# Nanobody variants against an Aureimonas DUF4174 domain-containing protein

Target, the DUF4174 domain-containing protein from Aureimonas: MDFHLLAPVLLASGVAASAGSLDALRWENRVLLFVSSEGGAADAERQEAFLRGRERDLAERQMTVIAVRGQDVRVLAGKAPRDLSADALRRETRVGDAPFVAVLIGLDGGVKWTSRTPTPLDEINAVIDAMPMRRAGLDR

Starting nanobody, numbered sequentially along the chain: QVQLVESGGGLVRTGGSLRLSCAASGSILSDLQNKWYRQAPGLQREWIATITPDGSIVYASSVEGRFTGSRENEETVYLYLNNLEPEDTAVYYCEVVEFLTLPYYWGQGTQVTVSS

Structure prediction before any mutation:
């Protein structure tokens, strides 16, 4: 085992960058995460507007909704870990320089869908409703 | 640089069918997510269908059962429009994103007109 020459680089890559920000939600909640810079503030507001009043739909699908605006992290719905970091969430979603990005993370922790524009909940719900996944351990 | 070109629109009578296509010039990548939208004059843009990278296809309720999407290959997706009605009249747009790296592409649209 010694990737003495490899360790400083590889590793680290995608796996180490997980930081575990959302790991506690794995197999508990799906996550809608949207991330914006100052240039994406209007898009972030529109995304929030699409979700307003739809709390029942979100809860029915076990959704956690997290908005990252600049360095500010806000949990808009559902349960979430404490101490979420905007920088960690940006790295984990690989949003790059885009002013606005939304991602949907499934129960298994994988990214299932992404958008660079604010998206009505009906599209997001349709994607969730088509997932064939079964919850591990829920009926035990 | 990648450009998307939608085609296949046209004039059709109520109950007719069309096949829209979305073709990428300049080659696109693996792990694509494709979306179709439409917009009629004076109305908001309406989401129609999404094809996720794993090949699952989901539709808006307004078109489910009448429209069918498919991915031909990494460069071309189709949207089959069946049993068309006048309210389906709109410009139809295709969007493509390379999943996880997030290059974002979309085209100029193709007009669909459904006459009574």

All structures here were predicted, and every statement about binding rests on computation rather than measurement.

## Y104D

The Y104D variant, built from the starting design, was predicted to be the weaker binder. Y104 in the binder's CDR3 had rested against target R116, whereas the variant could not be placed reliably. Aspartate could in principle pair with arginine, but the broad aromatic ring probably mattered more than a complementary charge.

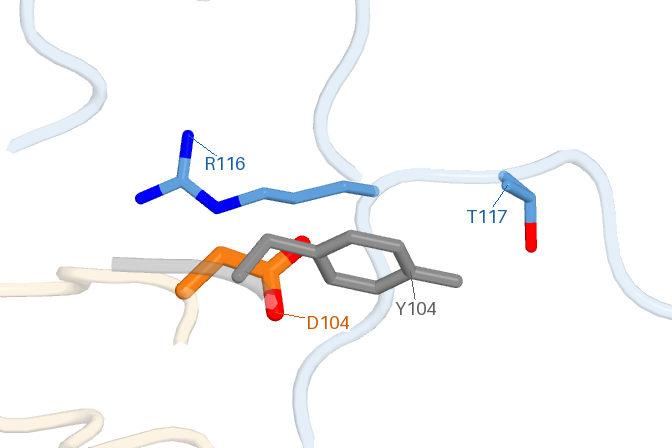
Y104D beside target R116 and T117, with the old side chain gray, the new one orange and target residues blue. Dashes in these pictures mark polar contacts in a single prediction; the discussion ignores those that don't recur across predictions.

## T50D and L102G

For this binder, T50D with L102G was predicted to hinder binding. T50 in CDR2 had hydrogen-bonded to target E123. L102 in CDR3 had lain against target R94 and T114, with a backbone hydrogen bond to R116. No dependable binding mode remained. An acid facing E123 and the loss of the leucine side chain were both plausible causes.

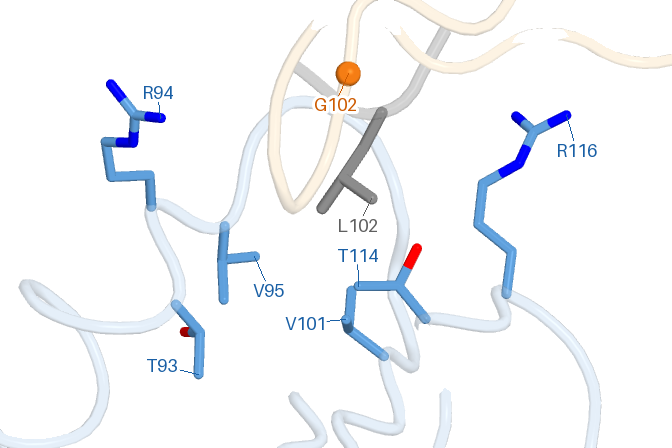
L102G with nearby target residues, including R94, T114 and R116.

## L102K

The L102K variant showed reduced predicted binding, and its position on the target was uncertain. Leucine had offered a nonpolar surface to target R94 and T114. Lysine brought a flexible, positively charged chain near R94 and R116, which likely suited that spot less well.

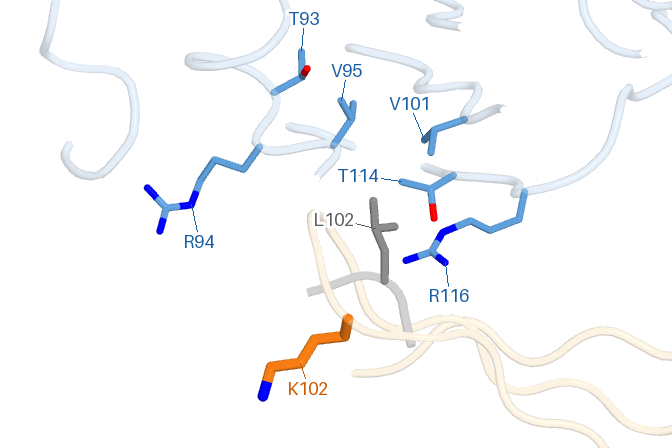
L102K among target residues that include R94, T114 and R116.

## P53G

The P53G variant had poorer computed binding and no well-defined complex. P53 in CDR2 had only grazed target K112, so direct contact hardly explained the result. Replacing rigid proline with flexible glycine may have loosened the loop.

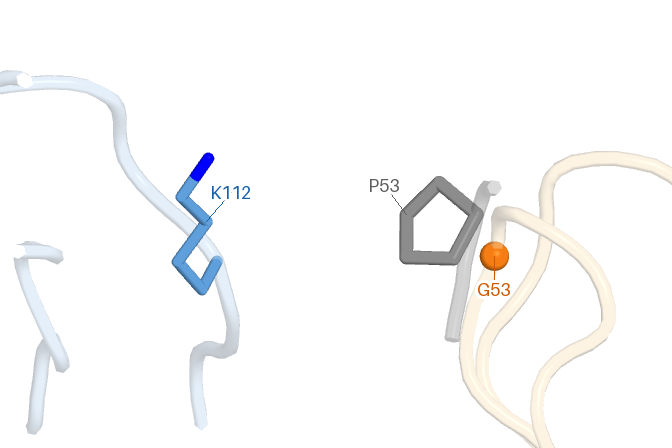
P53G near target K112.

## L102I

After L102I, the binder was expected to hold the target more loosely than the starting design did. Leucine's contacts with target R94, T114 and R116 gave way to an uncertain placement. Isoleucine is just as large and similarly hydrophobic but branches nearer the backbone, which suggested that this position depended on leucine's particular shape.

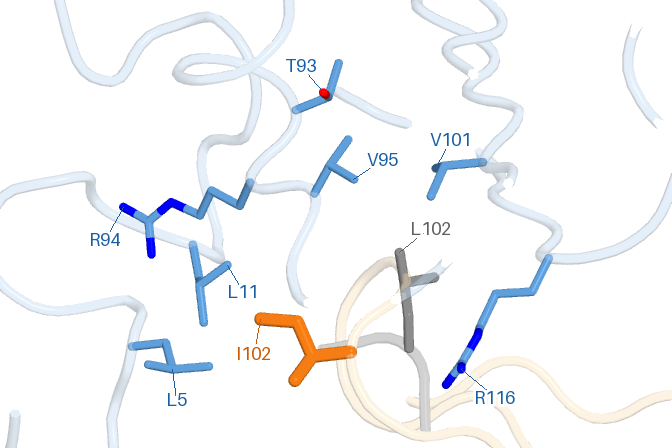
L102I with target residues including T93, R94, V95 and R116.

## K35T and L102M

The prediction for K35T with L102M was reduced binding. The binder's K35, in CDR1, had formed a salt bridge with target E123, which short, neutral threonine cannot do. Methionine replaced the branched leucine beside target R94 and T114 with an unbranched chain. The complex was poorly defined, and either substitution could have been responsible.

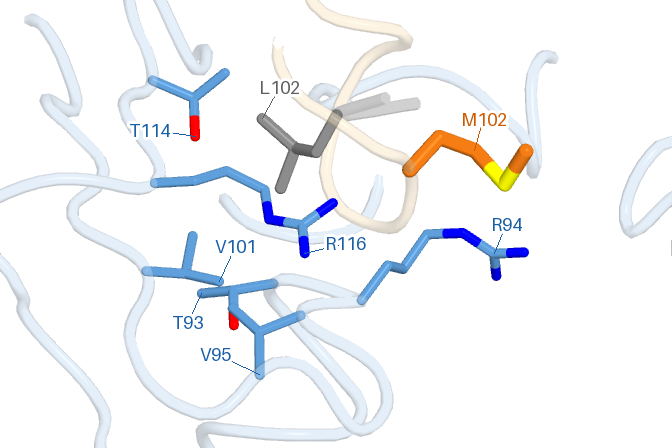
L102M near target R94, T114, R116 and their neighbors.

## V58M

The V58M variant, again built from the starting design, was modelled as the weaker binder. V58 in CDR2 had sat against A126 and V127 on a target helix, and with methionine no trustworthy arrangement emerged. There may have been too little room for a longer side chain.

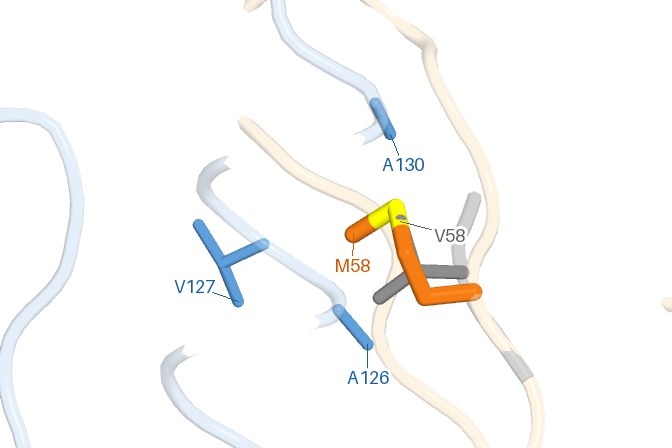
V58M facing target A126, V127 and A130.

## Q33S and L100Q

Together, Q33S and L100Q hindered predicted binding and left the docking uncertain. Q33 in CDR1 had leaned on target W113 and hydrogen-bonded to the backbone of T114, and serine may have been too short to do the same. L100 in CDR3 had merely brushed target R94, but its substitution could not be ruled out as a cause.

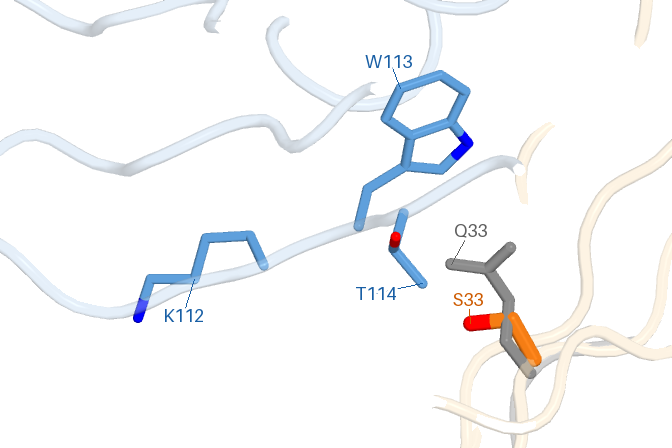
Q33S near target K112, W113 and T114, with the variant laid onto the earlier design's pose.

## L100R

The L100R variant showed improved predicted binding and became the best design so far. Where the binder's leucine had made only glancing contact with target R94, the new residue formed a backbone hydrogen bond to it. Since that bond involved the main chain, arginine may have helped by adjusting how CDR3 lay.

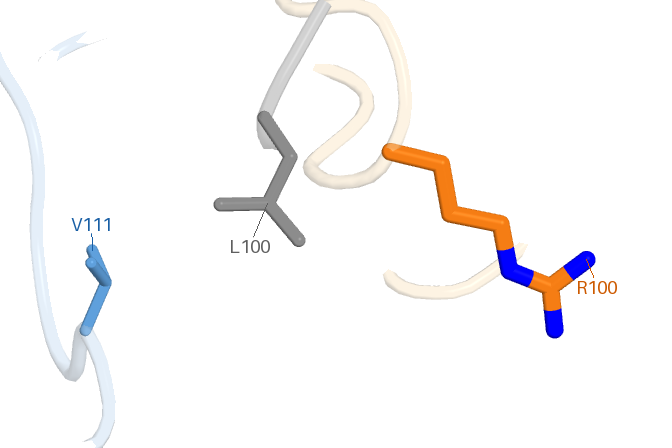
L100R near target V111.

## Q33L and F99Y

The Q33L and F99Y variant had far poorer computed binding than the L100R design, with no credible placement. Leucine could not supply the hydrogen bond from the binder's Q33 to the backbone of target T114. F99 in CDR3 had covered target V111, K112, W113 and T114, where tyrosine's added hydroxyl may have fitted badly. The two effects were not separated.

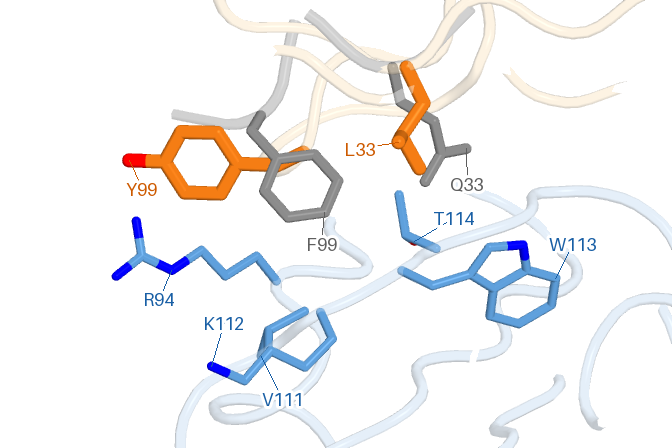
Q33L and F99Y near target R94 and V111 through T114, with the variant laid onto the earlier design's pose.

## P103R

After P103R, the binder was predicted to hold the target more tightly, and the substitution was carried forward with L100R. P103 in CDR3 had skimmed target R116, while arginine made no consistent target contact. Elsewhere, the binder's V97 gained contact with target T114. The benefit was probably indirect, perhaps because removing proline let the loop settle differently.

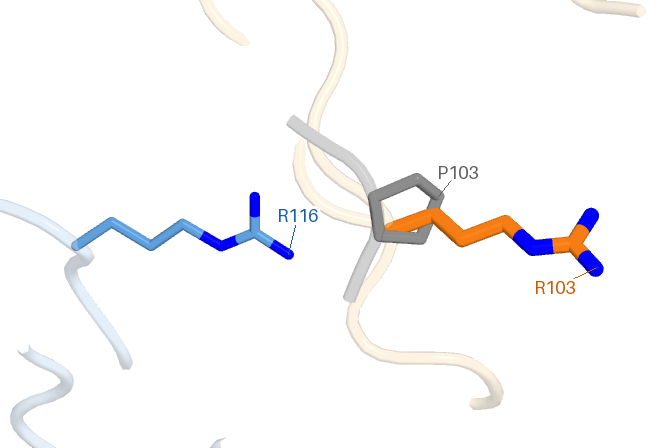
P103R beside target R116.

## V58G and F99L

For V58G with F99L, the prediction was enhanced binding, and both joined the best design so far. G58 only brushed target A126, V127 and A130, and L99 retained just T114 from phenylalanine's wider patch.

The binder's W47 (in the framework), T50 and S56 now met target A126, V127 and A130, respectively. Meanwhile W47 and T50 lost hydrogen bonds to target E123, and K35 lost contact with W113. Smaller side chains may have let the binder reseat against the helix, though neither substitution could be credited alone.

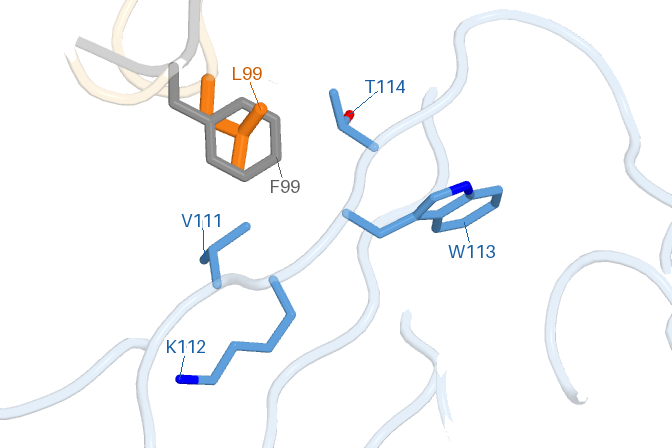
F99L against target V111, K112, W113 and T114.

## L99N and R100I

The variant with L99N and R100I, built from the best design so far, was the weaker predicted binder. L99 had nestled against target T114, whereas asparagine came only lightly into contact with R94 and T114. Position 100 was marginally in touch with R94 both before and after. Losing nonpolar contact at 99 was a plausible cause, but the pair also removed the arginine that had helped earlier.

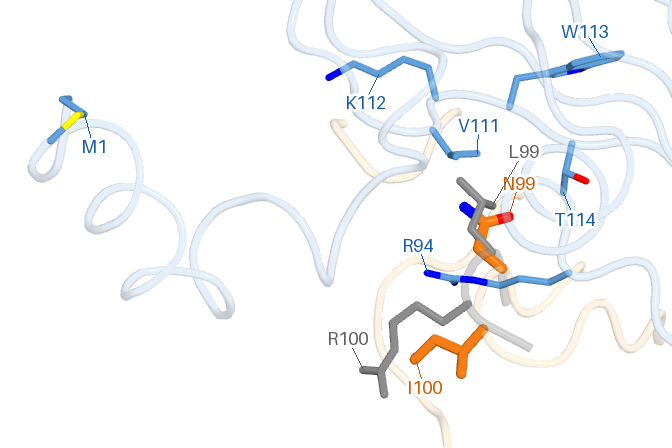
L99N and R100I with target residues including R94, W113 and T114.

## S56V and Y59R

For this binder, S56V with Y59R in CDR2 was computed to be about neutral, and neither was kept. Valine extended the contact at 56 from target A130 to M131, while position 59 stayed at the fringe of A126. The binder's D54 gained a salt bridge with target K112, but L102 lost its backbone hydrogen bond to R116. These changes may have offset one another.

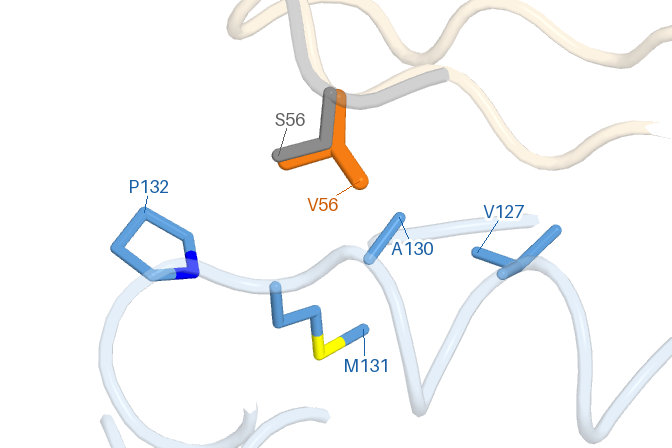
S56V near target V127, A130, M131 and P132.

## G58V and Y104H

The G58V and Y104H variant showed greatly reduced predicted binding. The restored valine met target A126, but the binder's W47, T50 and S56 lost their contacts with A126, V127 and A130. H104 lay along target T114, S115 and R116 without the hydrogen bond that tyrosine had made to the R116 backbone.

New contacts from the binder's V97 to target T114 and from L102 to T93 did not compensate. Valine may have held CDR2 away from the helix, although histidine could also have accounted for the drop.

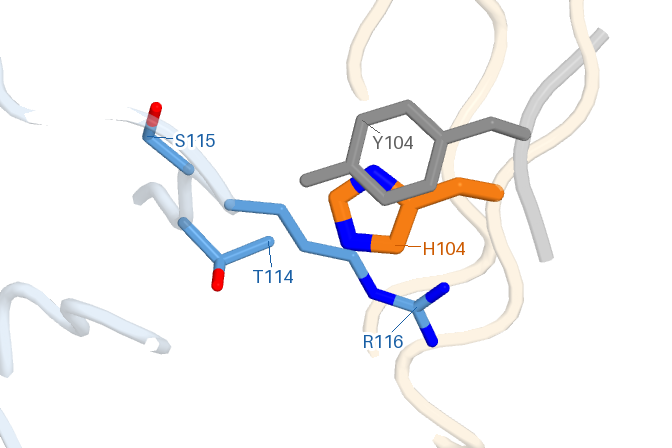
Y104H alongside target T114, S115 and R116.

## T52I and S56G

The T52I and S56G variant had better computed binding and became the best design so far. In CDR2, I52 kept threonine's light contacts with target K112 and V127 and also reached M131, while G56 had less contact with A130 than serine had.

The clearer gains lay elsewhere: the binder's D54 met target P132, V97 met T114, and L99 met W113. A more hydrophobic residue at 52 and a smaller one at 56 may together have improved the overall fit.

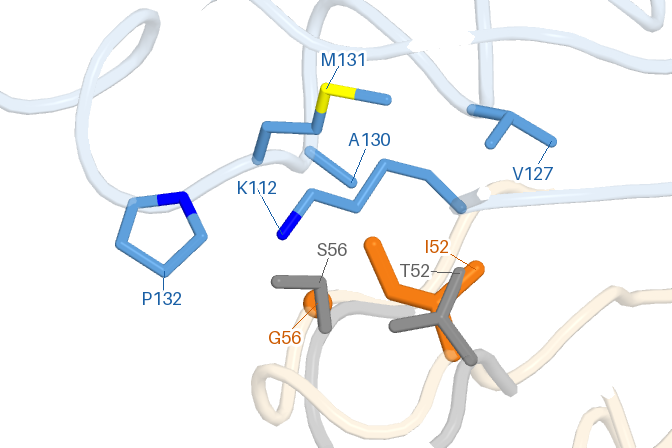
T52I and S56G near target K112, V127, A130, M131 and P132.

## I57V

After I57V, the binder was expected to hold the target about as tightly as the best design so far, and the substitution was not kept. Both residues at this CDR2 position only grazed target A130, so the methyl group that was removed seemed to contribute little.

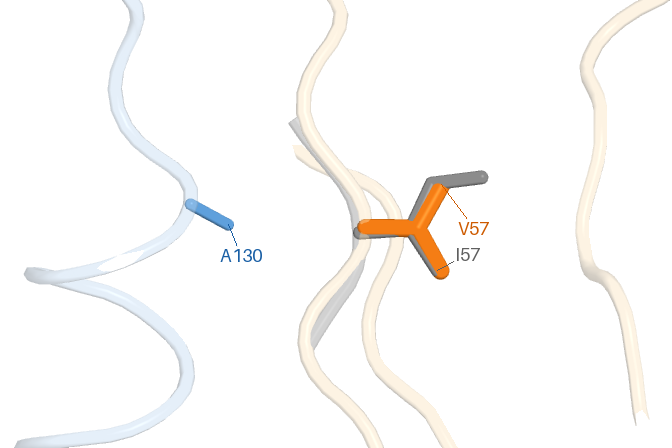
I57V near target A130.

## D54E

The prediction for D54E was essentially unchanged binding, and aspartate stayed. Like D54 in CDR2, glutamate formed a salt bridge with target K112 and lay against P132. It also rested along K112, with no evident benefit. Either acid appeared able to reach the lysine.

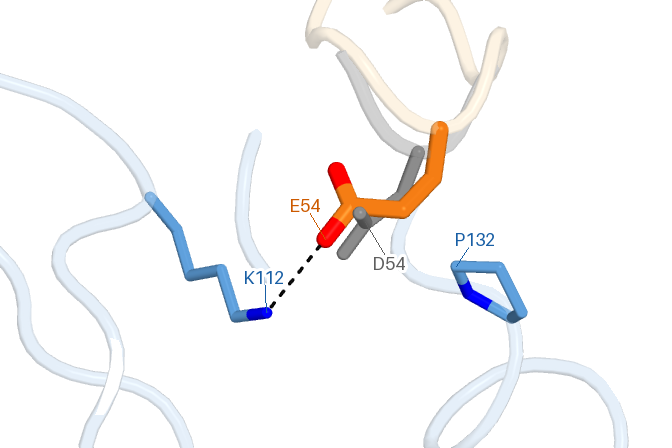
D54E beside target K112 and P132.

## The best design and what the target favors

The best design overall carried T52I, S56G, V58G, F99L, L100R and P103R. Its predicted binding was far better than that of the starting nanobody, and its interface was modelled with confidence.

Its sequence: QVQLVESGGGLVRTGGSLRLSCAASGSILSDLQNKWYRQAPGLQREWIATIIPDGGIGYASSVEGRFTGSRENEETVYLYLNNLEPEDTAVYYCEVVELRTLRYYWGQGTQVTVSS

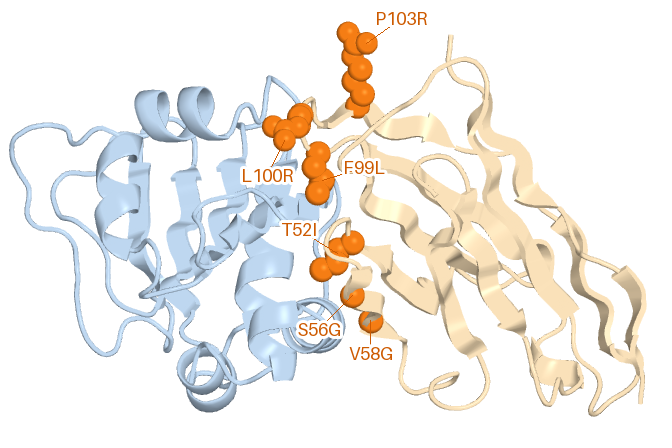
The whole final complex, with the target pale blue, the binder pale orange and side chains that differ from the start as orange spheres.

The predictions favored a binder that covered the target's surface from V111 to R116 with nonpolar side chains and hydrogen bonds to the backbone. The binder's Q33 touched W113 and bonded to T114, V97 met T114, and L99 spanned V111 through T114. L102 lay against R94 and T114, and both it and Y104 hydrogen-bonded to R116. Leucine at 102 and tyrosine at 104 were preferred, since every variant replacing either fared worse.

Along the target's helix, the binder's W47 met E123 and T50 met V127. Complementary charges flanked these contacts: K35 paired with target E123, and an acid at 54 paired with K112. The favored CDR2 combined I52 and P53 with glycines at 56 and 58, although the glycines and isoleucine were only tested in pairs. Arginines at 100 and 103 each improved predicted binding, apparently indirectly.

The predictions argued against a long side chain at 58, glycine at 53, aspartate at 104, and even a conservative change at 102. Less certainly, because the evidence came from paired substitutions, they discouraged replacing Q33 or K35, placing an acid at 50, or putting a polar group at 99.